User: Which surface of the target, a Bet v1-like protein from leotiomyceta, does this nanobody cover?

Target: MPDITTDVTRIIDAPIGQVWGIVTSFGAEILWFPKCVSSSLEGYGPGSVRTILWESNQWVNEVREVMLFCDPVKHHLRFQVHNKDVGETEGGIFSNIVLEDIDGKSTKFRWYGESNPLEDPVLRASLLTYVENMYADCAEAIGQKLSRK

Starting nanobody: QVQLQESGGGLVQPGSSLRLSCAASGFDFDKEYMHWVRQAPGKGPEWVSIIIGDGNRTNYATSVKGRFSISRDNPSKTLYLQMNSLRPEDSAVYYCARYEFKGGYFYGGYGKAYRGQGTQVTVSS

The two are predicted to dock like this:
């Protein structure tokens, strides 16, 4: 049973449809994702695989993620880290972005991960801290991009 | 070239406080996540705390959360650990550490670890 690992919630001062459009645009992360230096997409919709490269050189600099589902009614996007040589039977790292409309003008943005427990506590602390910071930075970047006033 | 030097340990009574320091050189300290780890005799290393490069985010092992505080001063390239309400089970050699790791979660390890010689903390009545 996977544990919820990182769980970041922020309020973005932007309408939910705009936030949803940004987070579901797989392959376009270079336009909005902090520190992204390149992004690409193989395929379309559920089953598509995005590749993101970041400028960081201390942590994971590259990730491949497969979109598992994208539910525009519930505003729930689920994807899985899918770096080669690790199959789903060995566990995995899953991400969920869930949006809630607050008042037609703001969005409750939640991004949480699920994974089997990491055994190496230094690796666990490094990855979880990096990911938590990245999720928070993403929420801030989306809000800044959408706050054109 | 990477050099880390811990200091500030000592023999103290339970309930006391200590502040550990770590002087760093040979790398771009301001951009690096830094850790404290500790090792008691006859036991494996235990992770204690992490701080990100700009100092704005920290995490702690459950055994020390609420009692220990990690901080950094980037101009002086110094990492700190404030230890309050010390207990006998906190007795260990404490190391500051810098880690690099090779890719993602699925590789399960780190490529290289750097630490200093450590500083002894002994909590005993």

Model: It covers a target helix around Val122 to Asn133 and a neighbouring loop carrying Gln58 and Trp59. Numbering is sequential along each chain, not by an antibody scheme. All structures and outcomes here are computed, not measured. Each step is compared with the parent sequence, the best design so far.

User: Is binding impaired by p.Asn59Gln in the binder's CDR2?

Model: Yes, it's predicted to be impaired. Asn59 hydrogen-bonds to target Thr129. Glutamine holds the same amide one carbon further out and may overshoot, though the variant has no reliable pose to check. The parent sequence stays.

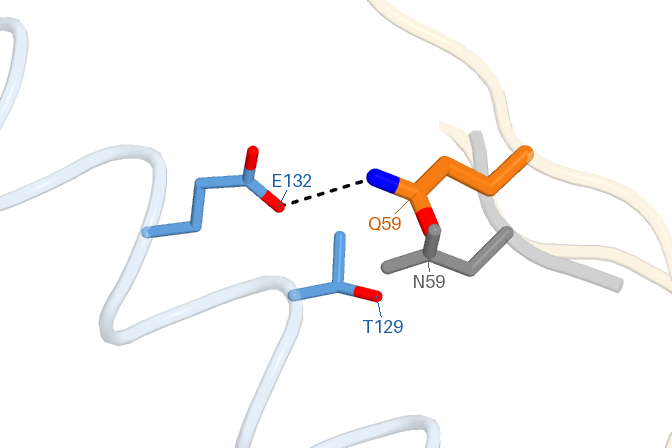
Binder edit p.Asn59Gln beside target Thr129 and Glu132, with the old side chain gray, the new one orange and target residues blue. In every panel, a dashed line is a polar contact in that particular model; only those that persist from model to model count as bonds in the text.

User: Is p.Ile52Leu+p.Gly103Val expected to be affinity-enhancing or affinity-reducing?

Model: Expected to be strongly reducing, so both are dropped. Ile52 in CDR2 only grazes target Thr129 and Asn133, and Gly103 in CDR3 has no stable partner. Those contacts don't explain the loss, and the variant's placement is uncertain. Branched valine might restrict the loop's shape.

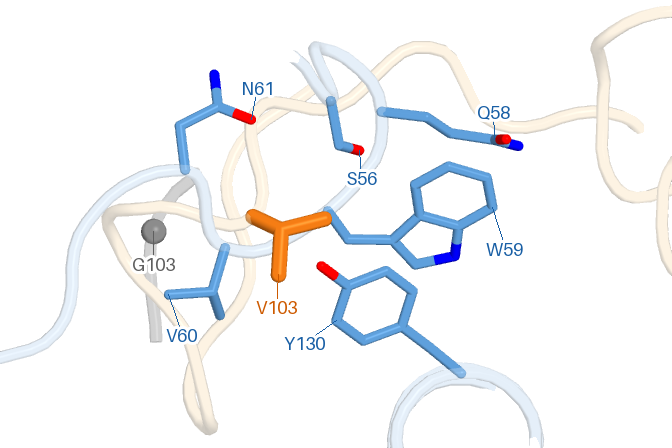
Edit p.Gly103Val, overlaid on the parent sequence's pose, near target Gln58, Trp59 and Val60.

User: Would you expect p.Glu32Thr+p.Tyr99Trp+p.Gly109Trp to destabilise the complex?

Model: Yes, it's likely destabilised, and the parent sequence stands. Glu32 in CDR1 hydrogen-bonds to target Gln58. Tyr99 in CDR3 makes a backbone hydrogen bond to that same residue and rests against target Val122, while binder Gly109 makes no lasting contact. The tryptophans may be too bulky, but no dependable pose emerges.

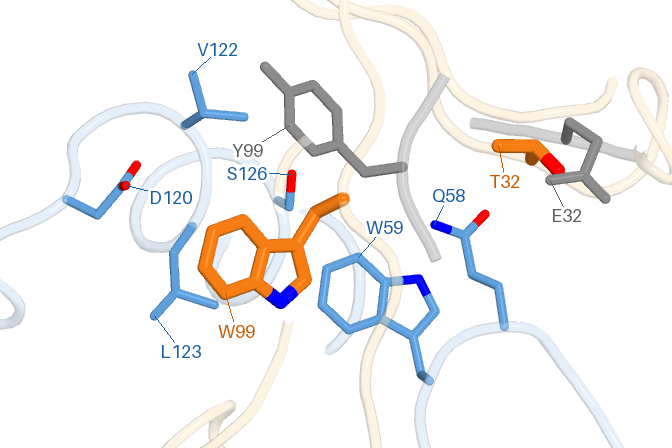
Edits p.Tyr99Trp+p.Glu32Thr with target Gln58, Trp59 and Val122.

User: Should p.His35Leu go into the affinity-maturation round?

Model: No; it seems to undermine predicted binding severely. His35 in CDR1 lies against target Ser126 and hydrogen-bonds to it. Leucine's side chain cannot make that bond, a plausible cause, although the variant can't be placed with confidence.

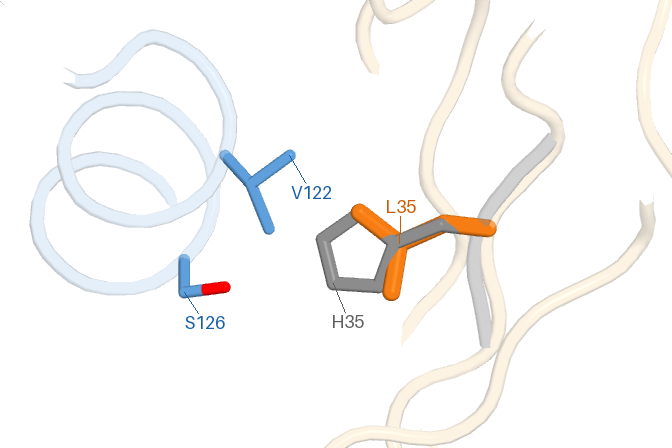
Edit p.His35Leu, overlaid on the parent sequence's pose, near target Val122 and Ser126.

User: Is binding impaired by p.Tyr33Pro+p.Tyr105Trp?

Model: Yes, heavily in the prediction, so neither is kept. Tyr33 in CDR1 bridges the target's loop and helix, contacting Trp59, Thr129 and Tyr130, with a backbone hydrogen bond to Gln58. Tyr105 in CDR3 merely brushes target Val60 and Leu127. Proline removes the bridging ring and constrains the backbone, making it the likelier cause, but there is no trustworthy pose.

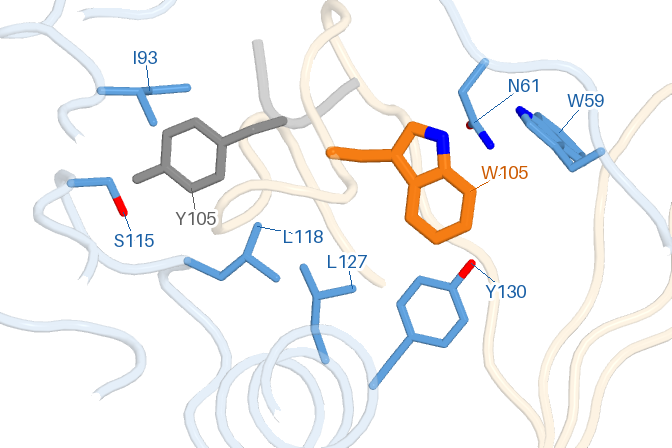
Edit p.Tyr105Trp with target Trp59, Leu127 and Tyr130.

User: Is p.Glu32Phe+p.Arg57Leu expected to enhance or reduce affinity?

Model: Expected to enhance it greatly, and this becomes the parent sequence. Arg57 in CDR2 hydrogen-bonds to target Asn133 but sits near target Arg10, another positive charge. Leucine probably relieves that repulsion, and it fits against target Thr129, Glu132 and Asn133. Binder position 32 trades its hydrogen bond with target Gln58 for packing. Elsewhere, binder Asn59 gains a hydrogen bond to target Glu132, and binder Phe106 and Tyr107 reach target Leu127 and Thr89, respectively. Neither edit can be credited alone.

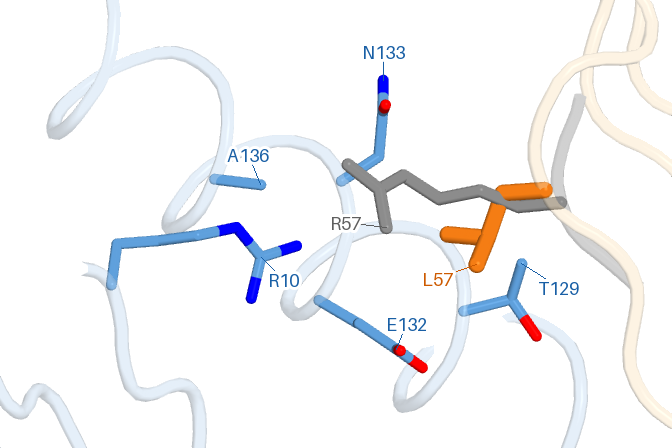
Edit p.Arg57Leu with target Arg10, Thr129, Glu132 and Asn133.

User: Would you expect p.Tyr105Gly+p.Phe106Pro+p.Tyr107Phe to destabilise the complex?

Model: No, it's likely stabilised, and all three CDR3 edits carry forward. Where binder Tyr107 meets only target Thr89, phenylalanine also nestles among target Ile93, Ser115, Leu118 and Leu127. This largely hydrophobic patch plausibly suits a ring without a hydroxyl.

Binder Phe106 contacts target Ile93 and Leu127, whereas proline lies along target Leu123, Ser126 and Leu127. Binder position 105 gives up target Leu127 and Tyr130 and just skims Trp59. Binder Tyr33 and Tyr110 gain packing with target Gln58 and Leu123, respectively, while binder Asn59 loses its bond to target Glu132.

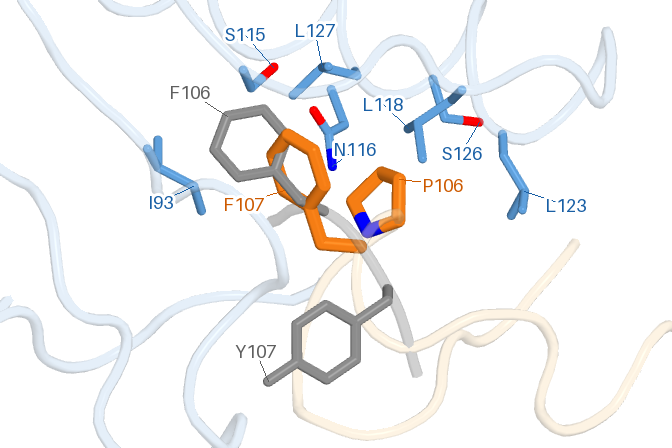
Edits p.Tyr107Phe+p.Phe106Pro with target Ile93, Leu118, Leu123 and Leu127.

User: Should p.Gly105Ala go into the affinity-maturation round?

Model: Yes; it seems to boost modelled binding and joins the parent sequence. Glycine grazes target Trp59 and alanine grazes target Asn83 and Val86, so contacts hardly explain the gain. Alanine may steady the loop by limiting backbone freedom.

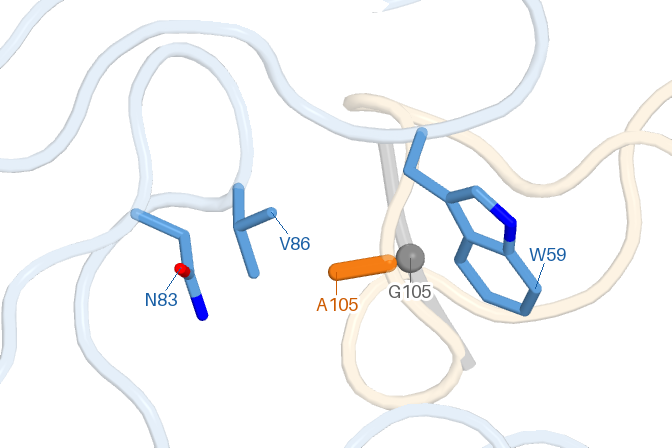
Edit p.Gly105Ala with target Trp59, Asn83 and Val86.

User: Is binding impaired by p.Leu57Gln+p.Gly103Arg?

Model: Yes, it's computed to be impaired, so the pair is set aside. Binder Gln57 keeps leucine's contacts and adds a hydrogen bond to target Glu132. Binder Arg103 forms a salt bridge with target Asp85, which glycine only brushes. These gains don't explain the result; stripping water from polar groups may cost more than the bonds repay.

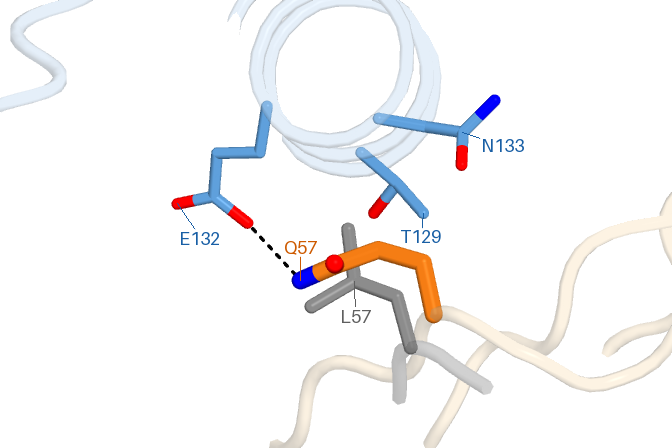
Edit p.Leu57Gln with target Thr129, Glu132 and Asn133.

User: Is p.Tyr33Asn+p.Gly104Tyr+p.Phe107Met expected to be affinity-enhancing or affinity-reducing?

Model: Expected to be sharply reducing, and none is retained. The binder loses the Tyr33 ring against target Trp59 and the Phe107 ring in the hydrophobic patch. It also gains bulk at Gly104, whose backbone hydrogen-bonds to that of target Val60. Any of these could matter, and the new pose is unresolved.

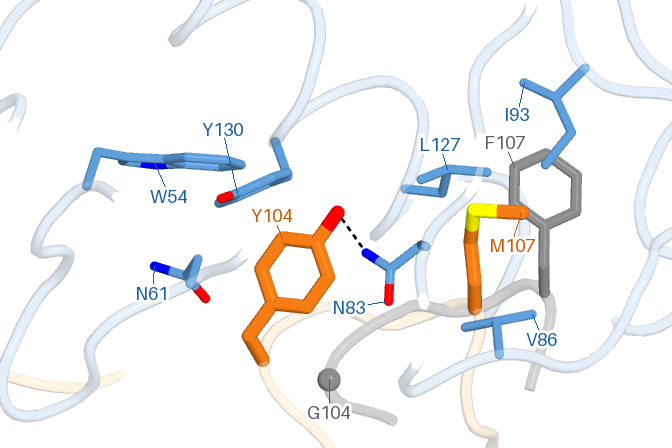
Edits p.Phe107Met+p.Gly104Tyr with target Val86, Ile93 and Leu127.

User: Would you expect p.Tyr99Asp to destabilise the complex?

Model: Yes, it's likely greatly destabilised, so tyrosine stays. Aspartate hydrogen-bonds to target Ser126 but gives up tyrosine's contacts with target Gln58 and Val122. The binder shifts, losing the backbone bonds from its Tyr33 to target Gln58 and from its Gly104 to target Val60. Tyrosine's particular size and shape may help seat the whole interface.

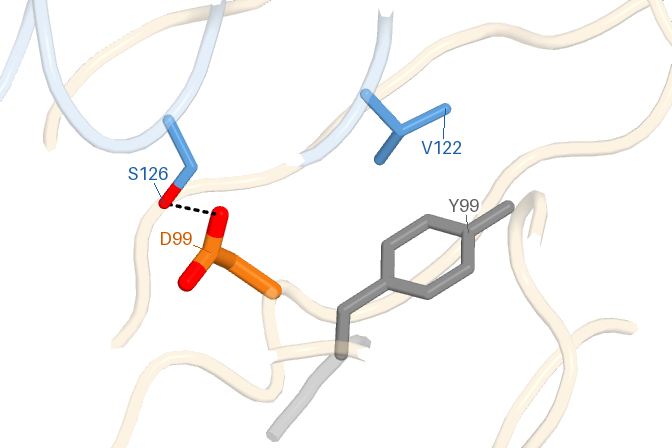
Edit p.Tyr99Asp with target Val122 and Ser126.

User: Should p.Gly104Leu+p.Phe107Leu go into the affinity-maturation round?

Model: No; it seems to undermine predicted binding. Binder Leu104 loses the backbone bond to target Val60 and scarcely reaches Val86. Binder Leu107 meets target Val86 and Leu118 but leaves the rest of phenylalanine's patch, suggesting that hydrophobicity alone isn't enough. Binder Tyr33 also loses its bond to target Gln58.

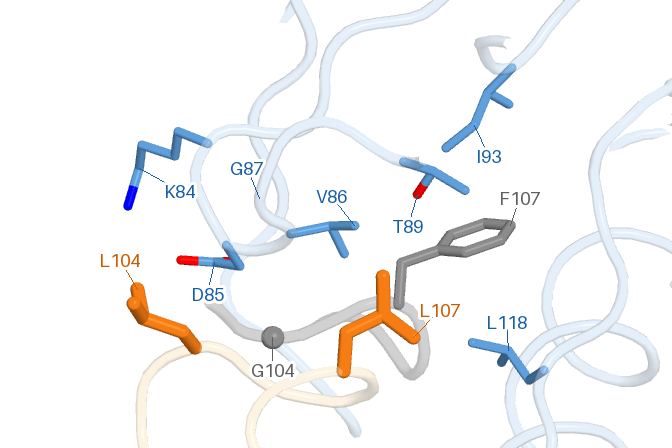
Edits p.Phe107Leu+p.Gly104Leu with target Val86, Ile93 and Leu118.

User: Is binding impaired by p.Ile52Arg+p.Phe107Asn?

Model: Yes, the predicted loss is large, and the parent sequence holds. Binder Arg52 turns a glancing contact with target Asn133 into a hydrogen bond. Binder Asn107 loses target Thr89 and Ser115 and puts a polar amide against Ile93, Leu118 and Leu127, probably a poor match. Binder Phe32 and Leu57 also part from target Gln58 and Glu132, respectively.

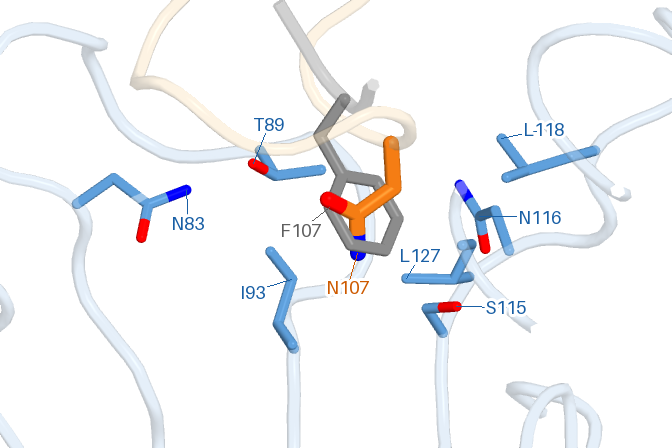
Edit p.Phe107Asn with target Ile93, Leu118 and Leu127.

User: Is p.Phe101Leu+p.Tyr110Arg expected to enhance or reduce affinity?

Model: Expected to reduce it, so both CDR3 edits are left out. Binder Tyr110 hydrogen-bonds to target Asp120 and lies against it, Val122 and Leu123; arginine finds no steady partner despite that nearby negative charge. Binder Leu101 keeps phenylalanine's contacts with target Trp59 and Leu123 but exchanges Ser126 for Asp85. The binder shifts, and its Gly104 loses the bond to target Val60.

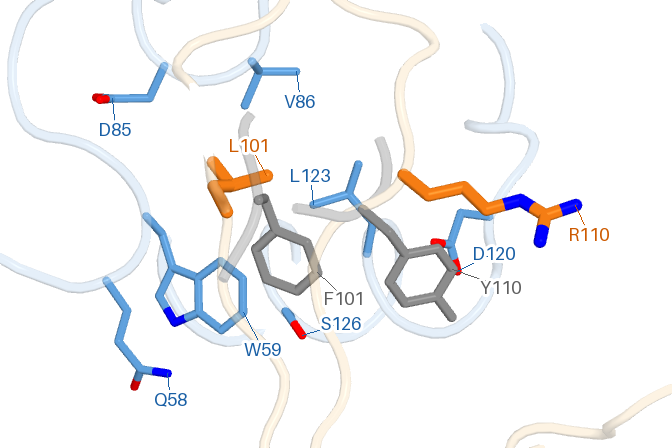
Edits p.Phe101Leu+p.Tyr110Arg with target Trp59, Asp120 and Leu123.

User: Would you expect p.Gly109Tyr+p.Tyr110Asn to destabilise the complex?

Model: Yes, it's likely much less stable, so neither carries forward. Binder Asn110 holds none of tyrosine's contacts, and binder Tyr109, like glycine, only skims target Leu123. Binder Pro106 also loses target Leu123 and Ser126. A ring one position earlier apparently cannot stand in for Tyr110.

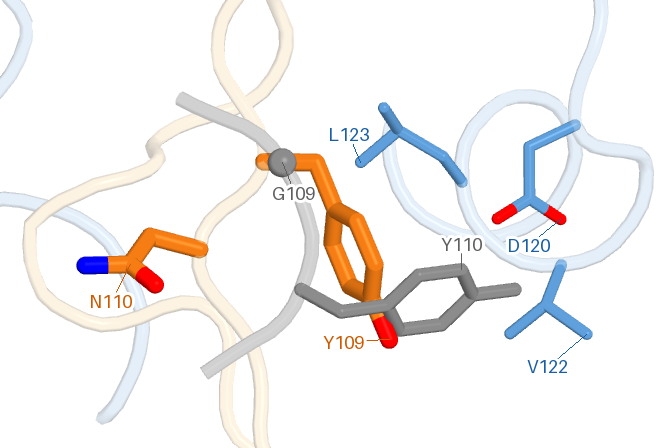
Edits p.Tyr110Asn+p.Gly109Tyr with target Asp120, Val122 and Leu123.

User: Which design ranks best overall?

Model: The one carrying p.Glu32Phe+p.Arg57Leu+p.Tyr105Ala+p.Phe106Pro+p.Tyr107Phe. It is predicted to bind far better than the start, with a confidently modelled interface.

Its sequence: QVQLQESGGGLVQPGSSLRLSCAASGFDFDKFYMHWVRQAPGKGPEWVSIIIGDGNLTNYATSVKGRFSISRDNPSKTLYLQMNSLRPEDSAVYYCARYEFKGGAPFGGYGKAYRGQGTQVTVSS

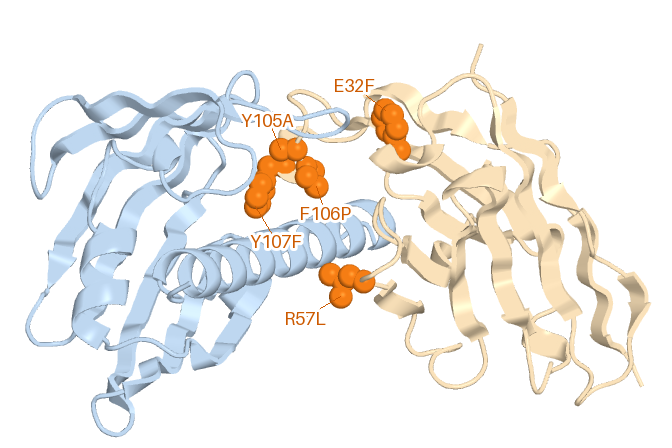
The whole final complex, with the target pale blue, the binder pale orange and side chains that differ from the start as orange spheres.

User: What does this target want from a binder?

Model: The predictions favor aromatic side chains at the main contact points, though most are tested only in combination. Binder Phe107 covers the patch around target Ile93, Leu118 and Leu127. Binder Tyr33, Tyr99 and Phe101 link the target's Gln58 and Trp59 to its helix, and binder Tyr110 combines packing with a hydrogen bond to target Asp120.

They also favor uncharged Leu57 together with Phe32 on the binder, and a compact CDR3 stretch of Gly103, Gly104, Ala105 and Pro106 that keeps the backbone bond to target Val60. Binder His35 and Asn59 each rank above the one alternative tried.

They argue against positive charge near target Arg10, a polar side chain in the hydrophobic patch, bulk at the binder's glycines 103, 104 and 109, and trading a well-seated ring for a new hydrogen bond.